# Reading a nanobody interface with an antibiotic biosynthesis monooxygenase

The target, a Pseudoroseomonas antibiotic biosynthesis monooxygenase (possibly a single domain): MLHVIAEFTARPGQEEALRQALEEVLAPTRAEDGCHEYTLLGDAARPGHLILRETWRDDAALDAHFGQPHMKRLIARFDALLAAPPAIHRLRELG

The starting binder, a nanobody: EVQLVESGGGVVQPGGSLRLSCVASRIESGLPYMAWYRQTPGNQRDWLATIDIESTTNYADSVKGRFTVSRDNAKNTVYLQMNSLRPEDTALYYCRDLLRGYWGQGTLVTVSS

This is the structural model for those sequences.
Amino acid sequence: MLHVIAEFTARPGQEEALRQALEEVLAPTRAEDGCHEYTLLGDAARPGHLILRETWRDDAALDAHFGQPHMKRLIARFDALLAAPPAIHRLRELG
Amino acid sequence: EVQLVESGGGVVQPGGSLRLSCVASRIESGLPYMAWYRQTPGNQRDWLATIDIESTTNYADSVKGRFTVSRDNAKNTVYLQMNSLRPEDTALYYCRDLLRGYWGQGTLVTVSS
């Protein structure tokens, strides 16, 4: 299992638009082969700081995810929505 | 597992130019969102530029007008053209696959007289 935490920081004034853009990919991503978890979380202390908590079967499943139409549409919006590049953490389970 | 390999670093005089390459391997869905960073000793990696699959680019103010990012999708390669180099551009330069979270190992650029 591959675990991922993806952090997104909205540009000022784009917080709701970023949330909606990430919400739009939840259902289609969860339907992808090899997606075991795909959960959108809001940082309670920082509005506009959003986190995807993800679990994938393997690297091949995650690679295929970035080729999906819903992801291509999302990525095309990042420059308008994000204050900085996404912070991606590839993780292993320790407990 | 995706691997990113940077190349093209070296020693250059102030005012000179270098072109860096970042080649990705073990990848089937391309390079949808890529970035260049640099790092000086004792500091965090600084973001320089991004490029998406449609070649839309964005730049940090410190390099805007001097650095140009481009891509060749057939070769899974991203480039950083660095012009008008200054001593403060001396750093390790990294490419990153922003969506998969991979870093290259870096290529050293030294700008000195």
């Amino acid at each position: 299992m591959l675990h991922v935490i993806a952090e997104f920081t909205a540009r000022p004034g784009q917080e709701e638009a970023l949330r909606q853009a990430l919400e739009e990919v939840l259902a289609p991503t969860r339907a992808e082969d090899g997606c075991h978890e795909y959960t959108l979380l809001g940082d309670a202390a920082r509005p506009g700081h959003l986190i995807l908590r993800e679990t994938w079967r393997d690297d091949a499943a995650l690679d295929a995810h970035f080729g999906q139409p819903h992801m291509k549409r999302l990525i095309a919006r990042f420059d308008a929505l994000l204050a900085a590049p996404p912070a991606i953490h590839r993780l292993r389970e320790l407990g | 597992e995706v691997q990113l390999v940077e190349s093209g670093g070296g020693v250059v005089q102030p005012g000179g130019s270098l072109r860096l390459s970042c080649v990705a391997s073990r990848i089937e869905s391309g390079l949808p969102y890529m970035a260049w960073y640099r790092q000086t000793p004792g500091n965090q990696r600084d973001w320089l530029a991004t490029i998406d699959i449609e070649s839309t680019t964005n730049y940090a103010d410190s390099v805007k007008g001097r650095f140009t990012v481009s891509r060749d999708n057939a070769k899974n390669t991203v480039y950083l053209q660095m012009n008008s180099l200054r001593p403060e551009d001396t750093a390790l330069y990294y490419c990153r696959d922003l969506l998969r979270g991979y870093w290259g190992q870096g290529t050293l650029v030294t700008v000195s007289s």

The site includes the target's helical residues D63, F66, K72, I75, F78 and D79, loop residues A84, P85 and P86, and strand residues I88 and R90. It offers a hydrophobic surface with charged groups around it.

All structures and binding effects here come from computation, with no laboratory measurement. Numbering runs sequentially along each chain, without an antibody scheme. Replacements are always in the binder, and each mutant is built on and compared with the baseline, the best design so far.

## S29D/Y33Q/R96K/L98Q

What follows from two replacements each in the binding loops CDR1 and CDR3?

Result: The modelled interface deteriorates, and no reliable pose emerges. In the baseline, Y33 lies against target I75, F78 and P86, L98 meets P85, and R96 hydrogen-bonds to the I88 backbone. Polar glutamines probably suit these hydrophobic contacts poorly, while D29 could repel target D63.

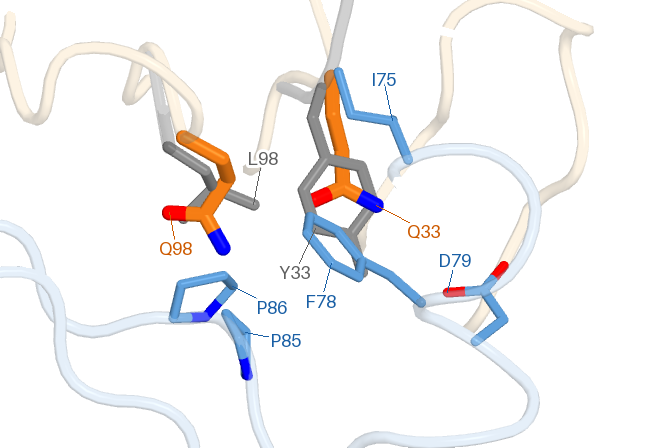
Y33Q/L98Q overlaid on the baseline pose near target I75, F78 and P85, with old side chains gray, new ones orange and target residues blue. Dashes in these pictures mark polar contacts in a single prediction; the discussion ignores those that don't recur across predictions.

## S29R/Y33V/T50N/Y102L

How does a mutant spanning all three CDRs fare?

Result: It comes out behind in the prediction, with its placement uncertain. Valine and leucine cannot reproduce the hydrogen bonds from Y33 to target D79 and Y102 to target R90. R29 also displaces a serine bonded to target D63, whereas T50 has little contact to lose.

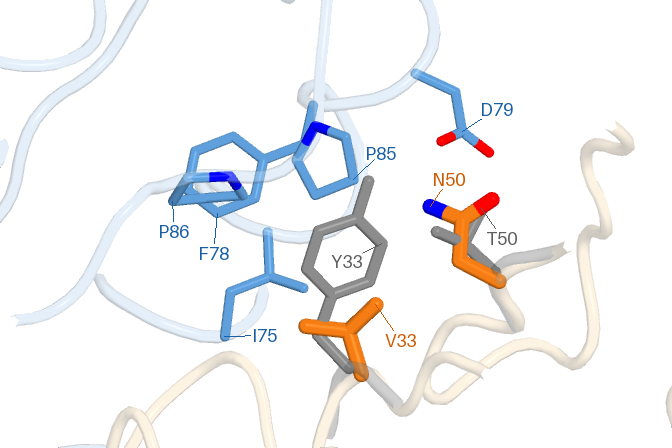
Y33V/T50N overlaid on the baseline pose near target F78, D79 and P85.

## Y33K/T56L/L98V

What happens with one replacement in each CDR?

Result: The set is predicted to be harmful, leaving no dependable pose. Lysine brings a charge to the hydrophobic patch Y33 covers, and valine may be too short to reach target P85. T56 only grazes target D79 in the baseline.

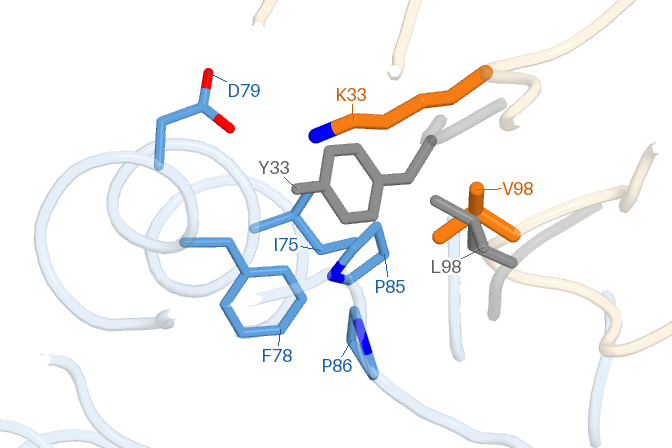
Y33K/L98V near target I75, F78 and P85.

## I27T/L99V/R100P

What do one CDR1 and two neighboring CDR3 replacements do?

Result: The modelled interface deteriorates, and the binder cannot be placed with confidence. I27 is peripheral, but L99 rests on target F66 and I75. R100 forms a salt bridge with target D63 and a backbone hydrogen bond to R90. Proline removes the charge and may distort that backbone.

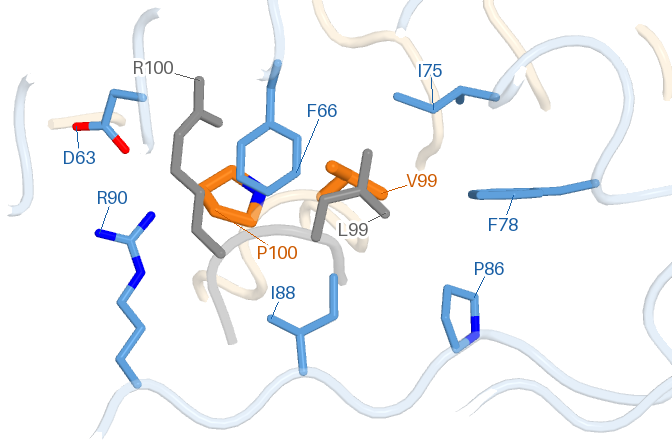
L99V/R100P near target D63, F66, I75 and R90.

## S29K/Y33K/L99H/R100K

How do three lysines and a histidine in CDR1 and CDR3 compare?

Result: This mutant falls behind in the prediction and has no trustworthy pose. K29 and K100 could in principle pair with target D63, but both Y33 and L99 become more polar, which plausibly spoils the packing around target I75.

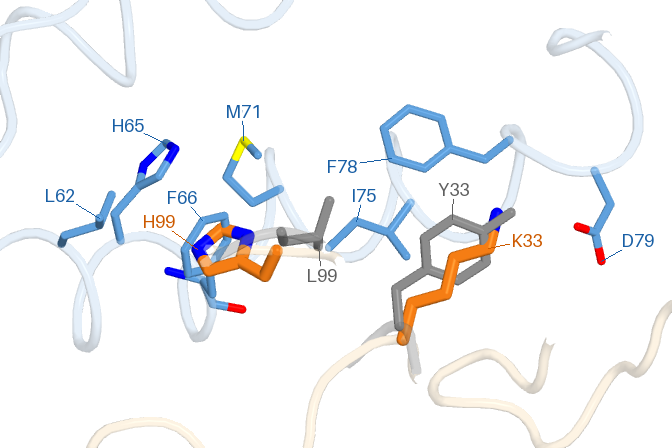
Y33K/L99H overlaid on the baseline pose near target F66, I75 and F78.

## I27L/E28D/L99H

What about two conservative CDR1 replacements and a CDR3 histidine?

Result: Together they are predicted to be harmful, and the pose is unresolved. I27 hardly meets the target, and E28 bonds to target D63 through its backbone. Histidine in place of the leucine on target F66 and I75 is the likeliest cause, though it is not tested alone.

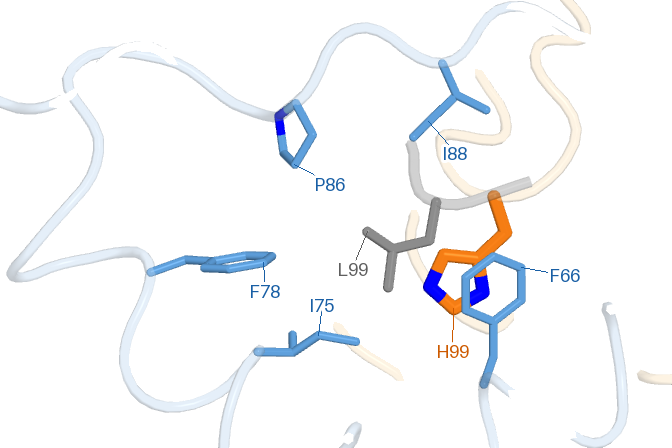
L99H near target F66, I75 and F78.

## S29Y/Y33M/R100L/Y102F

What is the effect of this aromatic and aliphatic set in CDR1 and CDR3?

Result: The modelled interface deteriorates, with no convincing pose. The replacements remove side chains that make polar contacts with target D63, D79 and R90. Methionine also lacks the flat ring of Y33, so hydrophobicity alone may not suffice.

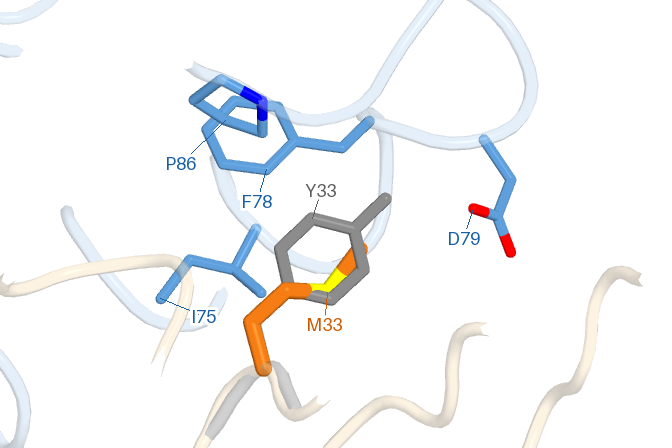
Y33M overlaid on the baseline pose near target I75, F78, D79 and P86.

## Y33D/L99V/R100P/Y102D

How does the CDR3 valine and proline pair fare alongside two aspartates?

Result: The mutant comes out behind in the prediction, again without a reliable pose. D33 would put a negative charge beside target D79 and a hydrophobic patch. D102 might attract target R90, but it gives up the ring that lies against that arginine.

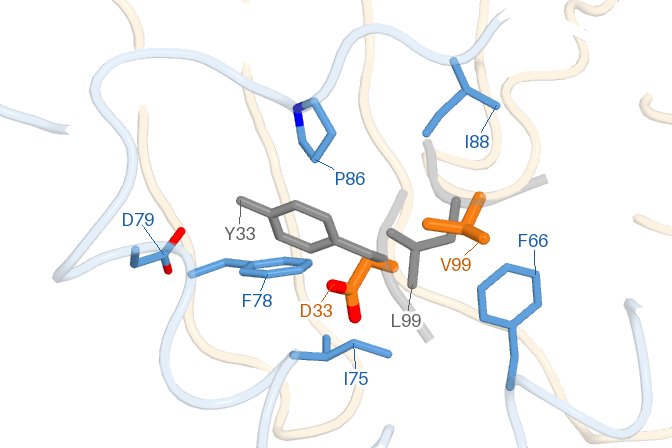
Y33D/L99V overlaid on the baseline pose near target F66, I75 and D79.

## T56S

What does removing one methyl group in CDR2 do?

Result: It is predicted to be harmless, with no clear benefit, and is not kept. Serine hydrogen-bonds to target D79, which threonine only brushes. An exposed bond competes with water, which may explain the small effect.

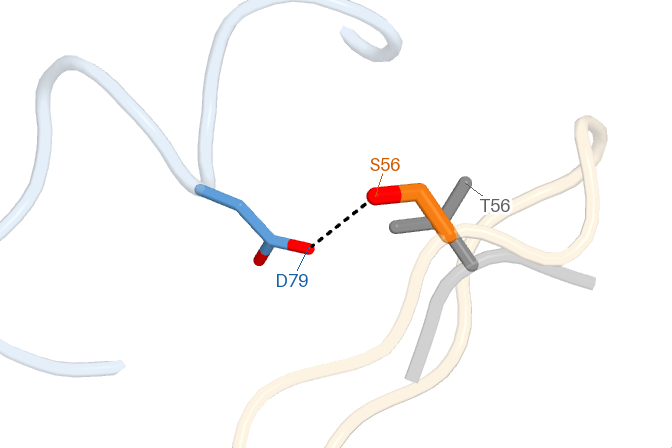
T56S beside target D79.

## R96Y

How does tyrosine compare with arginine at the base of CDR3?

Result: The modelled interface is essentially level, so the baseline stays. The bond to the target's I88 backbone disappears, as does the one from Y33 to target D79. Meanwhile L98 gains target P86, and D52 no longer sits close to the like-charged D79. These changes may cancel.

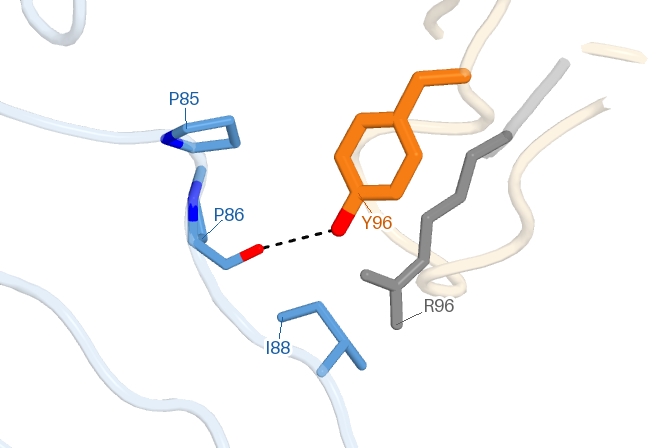
R96Y near target P85, P86 and I88.

## S29Y/G30D/D52N/T56S

What comes of two replacements each in CDR1 and CDR2?

Result: The modelled interface improves greatly, and this becomes the baseline. D30 forms a salt bridge with target K72 where glycine had no steady contact, and N52 removes a negative charge near target D79. Y29 leans on target D63 without serine's hydrogen bonds, S56 only skims D79, and R100 loses its salt bridge. Better charge matching is a plausible explanation, but no single replacement can be credited.

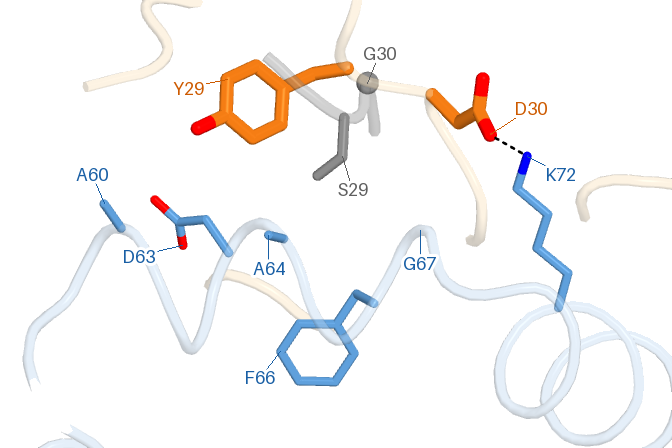
S29Y/G30D near target D63, A64 and K72.

## I53L/S55G/N58M

How do three further CDR2 replacements fare?

Result: They are predicted to be harmful and are dropped. M58 reaches target D79, L82 and A84, but L53 loses isoleucine's contacts with K72 and A76. The pose shifts, and Y33 gives up its bond to target D79. Position 55 has no steady contact either way, though glycine could loosen the loop.

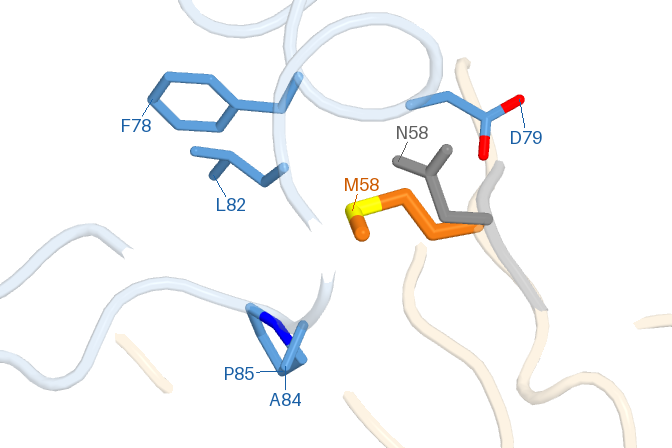
N58M near target D79, L82 and A84, with the old binder overlaid on the new pose.

## D30E/Y33L/L99V

What do replacements that preserve charge or hydrophobicity do in CDR1 and CDR3?

Result: The modelled interface deteriorates sharply, and no credible pose remains. In this baseline L99 spans target F66, I75, F78, P86 and I88, with Y33 alongside. Shrinking both probably leaves gaps, while the longer E30 may misalign the salt bridge to target K72.

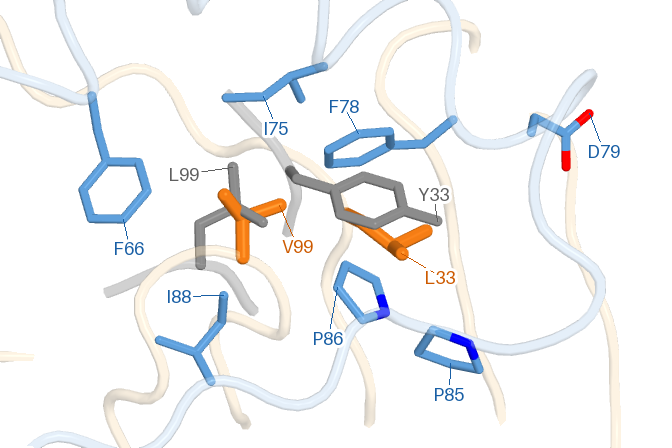
Y33L/L99V near target F66, I75, F78 and P86.

## E28T/I53L/N58M

What happens when I53L/N58M is paired with a CDR1 threonine?

Result: The mutant comes out ahead in the prediction and is the new baseline. M58 settles on target A84, W47 and T50 meet P85, and the T57 backbone bonds to D79. Neither T28 nor L53 has a steady contact. The earlier I53L/N58M mutant carried S55G and lacked E28T, so either difference could explain the reversal.

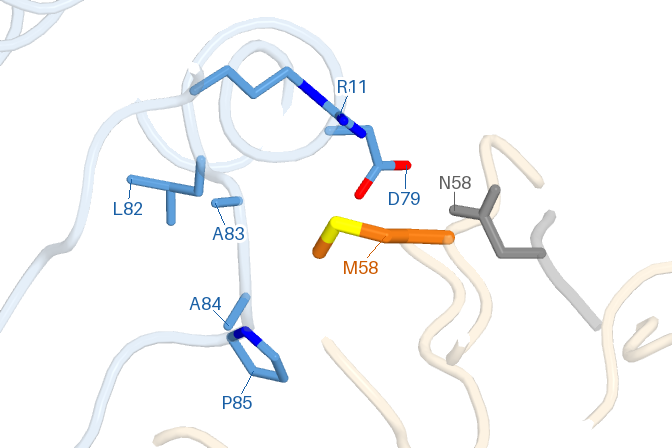
N58M near target L82, A84 and P85.

## T57P

What does a proline do in CDR2?

Result: It is predicted to be helpful and is carried forward. Position 57 loses its backbone hydrogen bond to target D79, while L99 regains target P86. The contacts do not fully explain the gain; proline may stiffen the loop in a suitable shape.

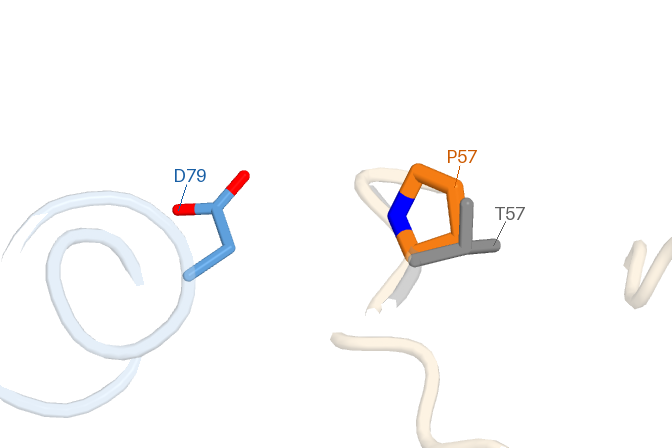
T57P beside target D79.

## D30E/N52D/L53S/S56T

How does a longer CDR1 acid fare with three CDR2 replacements?

Result: The prediction puts it far behind, in a shifted pose. E30 loses the salt bridge to target K72, though binder E54 takes it up. S53 gives up leucine's packing on K72, and T56 loses the bond to target D79. D52 touches target I75 but restores a charge that may be unwelcome near D79.

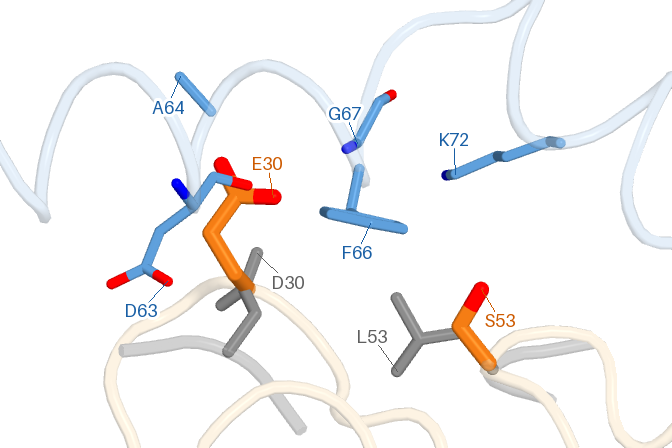
D30E/L53S near target D63 and K72, with the old binder overlaid on the new pose.

## Y29N/Y33F/L99T

What follows from changing two CDR1 tyrosines and a CDR3 leucine?

Result: The modelled interface deteriorates markedly, and the binder moves. N29 gains a hydrogen bond to target D63, but F33 loses P86 and D30 leaves K72. T99 keeps only target F66 from leucine's hydrophobic partners, adding a backbone bond to R90. The new bonds apparently cannot offset the lost packing.

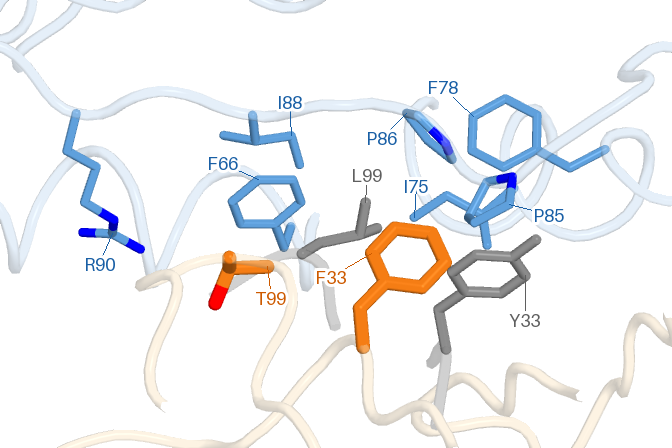
Y33F/L99T near target F66, I75, F78 and P86.

## D30S/L53D/L98F/R100K

What do these four replacements across the CDRs do?

Result: They are predicted to be very harmful, and the pose changes. S30 and D53 both lose their hold on target K72, although binder E54 pairs with it. F98 adds target I88. K100 forms a salt bridge with target D63, but loses the F66 packing and approaches the positive R90, a likely cost.

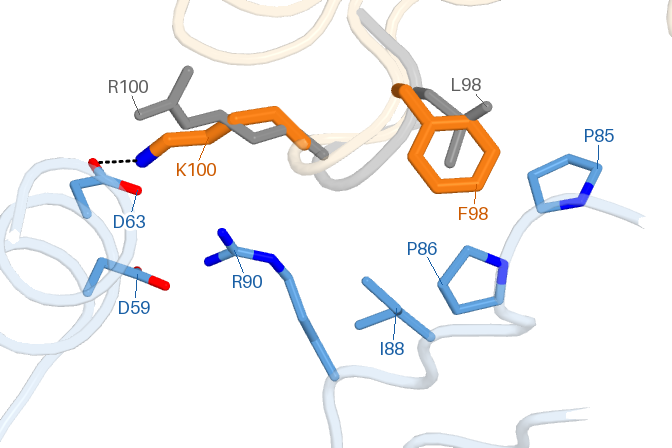
L98F/R100K near target D63, P85, I88 and R90, with the old binder overlaid on the new pose.

## Y29S/D30K/N52S/P57T

How does a CDR1 charge reversal fare with two serines and a threonine?

Result: This mutant lands far behind in the prediction. K30 has no steady contact and would be expected to repel target K72, while S29 loses tyrosine's packing on target D63 and A64. S52 and T57 touch only lightly, and in the shifted pose S56 no longer bonds to target D79.

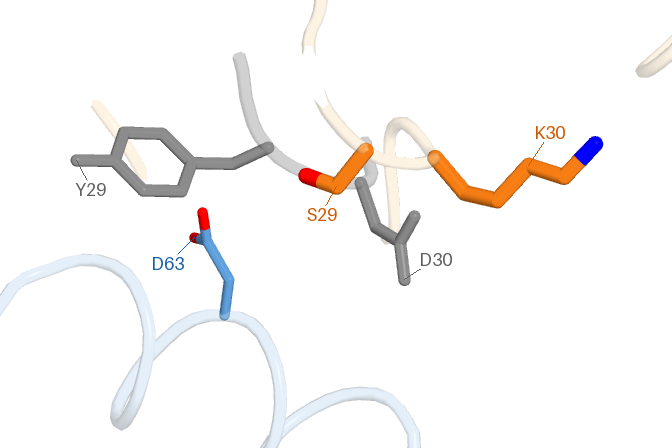
Y29S/D30K near target D63, with the old binder overlaid on the new pose.

## What this target wants from a binder

The best design carries E28T/S29Y/G30D/D52N/I53L/T56S/T57P/N58M and comes out far ahead of the start, with a confidently predicted interface.

Its sequence: EVQLVESGGGVVQPGGSLRLSCVASRITYDLPYMAWYRQTPGNQRDWLATINLESSPMYADSVKGRFTVSRDNAKNTVYLQMNSLRPEDTALYYCRDLLRGYWGQGTLVTVSS

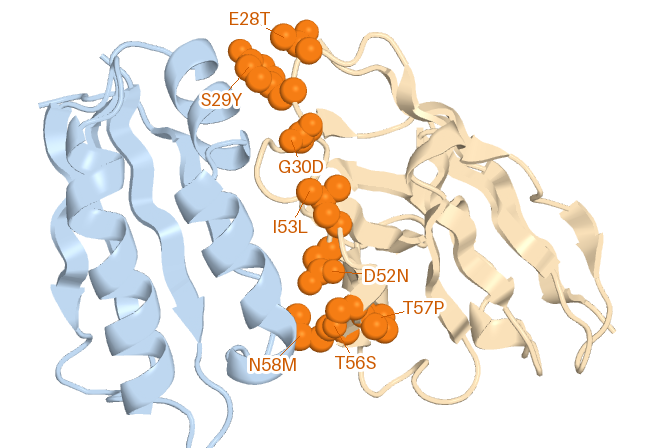
The final complex, with the target pale blue, the binder pale orange and side chains that differ from the start as orange spheres.

The predictions favor a hydrophobic center made of binder Y33 and L99, covering target F66, I75, F78, P86 and I88. Binder W47, T50, M58 and L98 extend this onto target P85. Every mutant altering Y33 or L99 comes out behind, although each carries other replacements too.

Around that center, the models favor a short acid at binder position 30 for target K72, a neutral residue at 52 near target D79, and proline at 57, the only gain traced to a single replacement. Binder Y29, R100 and Y102 gather around target D63, with R100 also reaching F66 and R90.

The predictions argue against shrinking or charging the central side chains, removing the aspartate at 30, or trading broad packing for an extra hydrogen bond or salt bridge.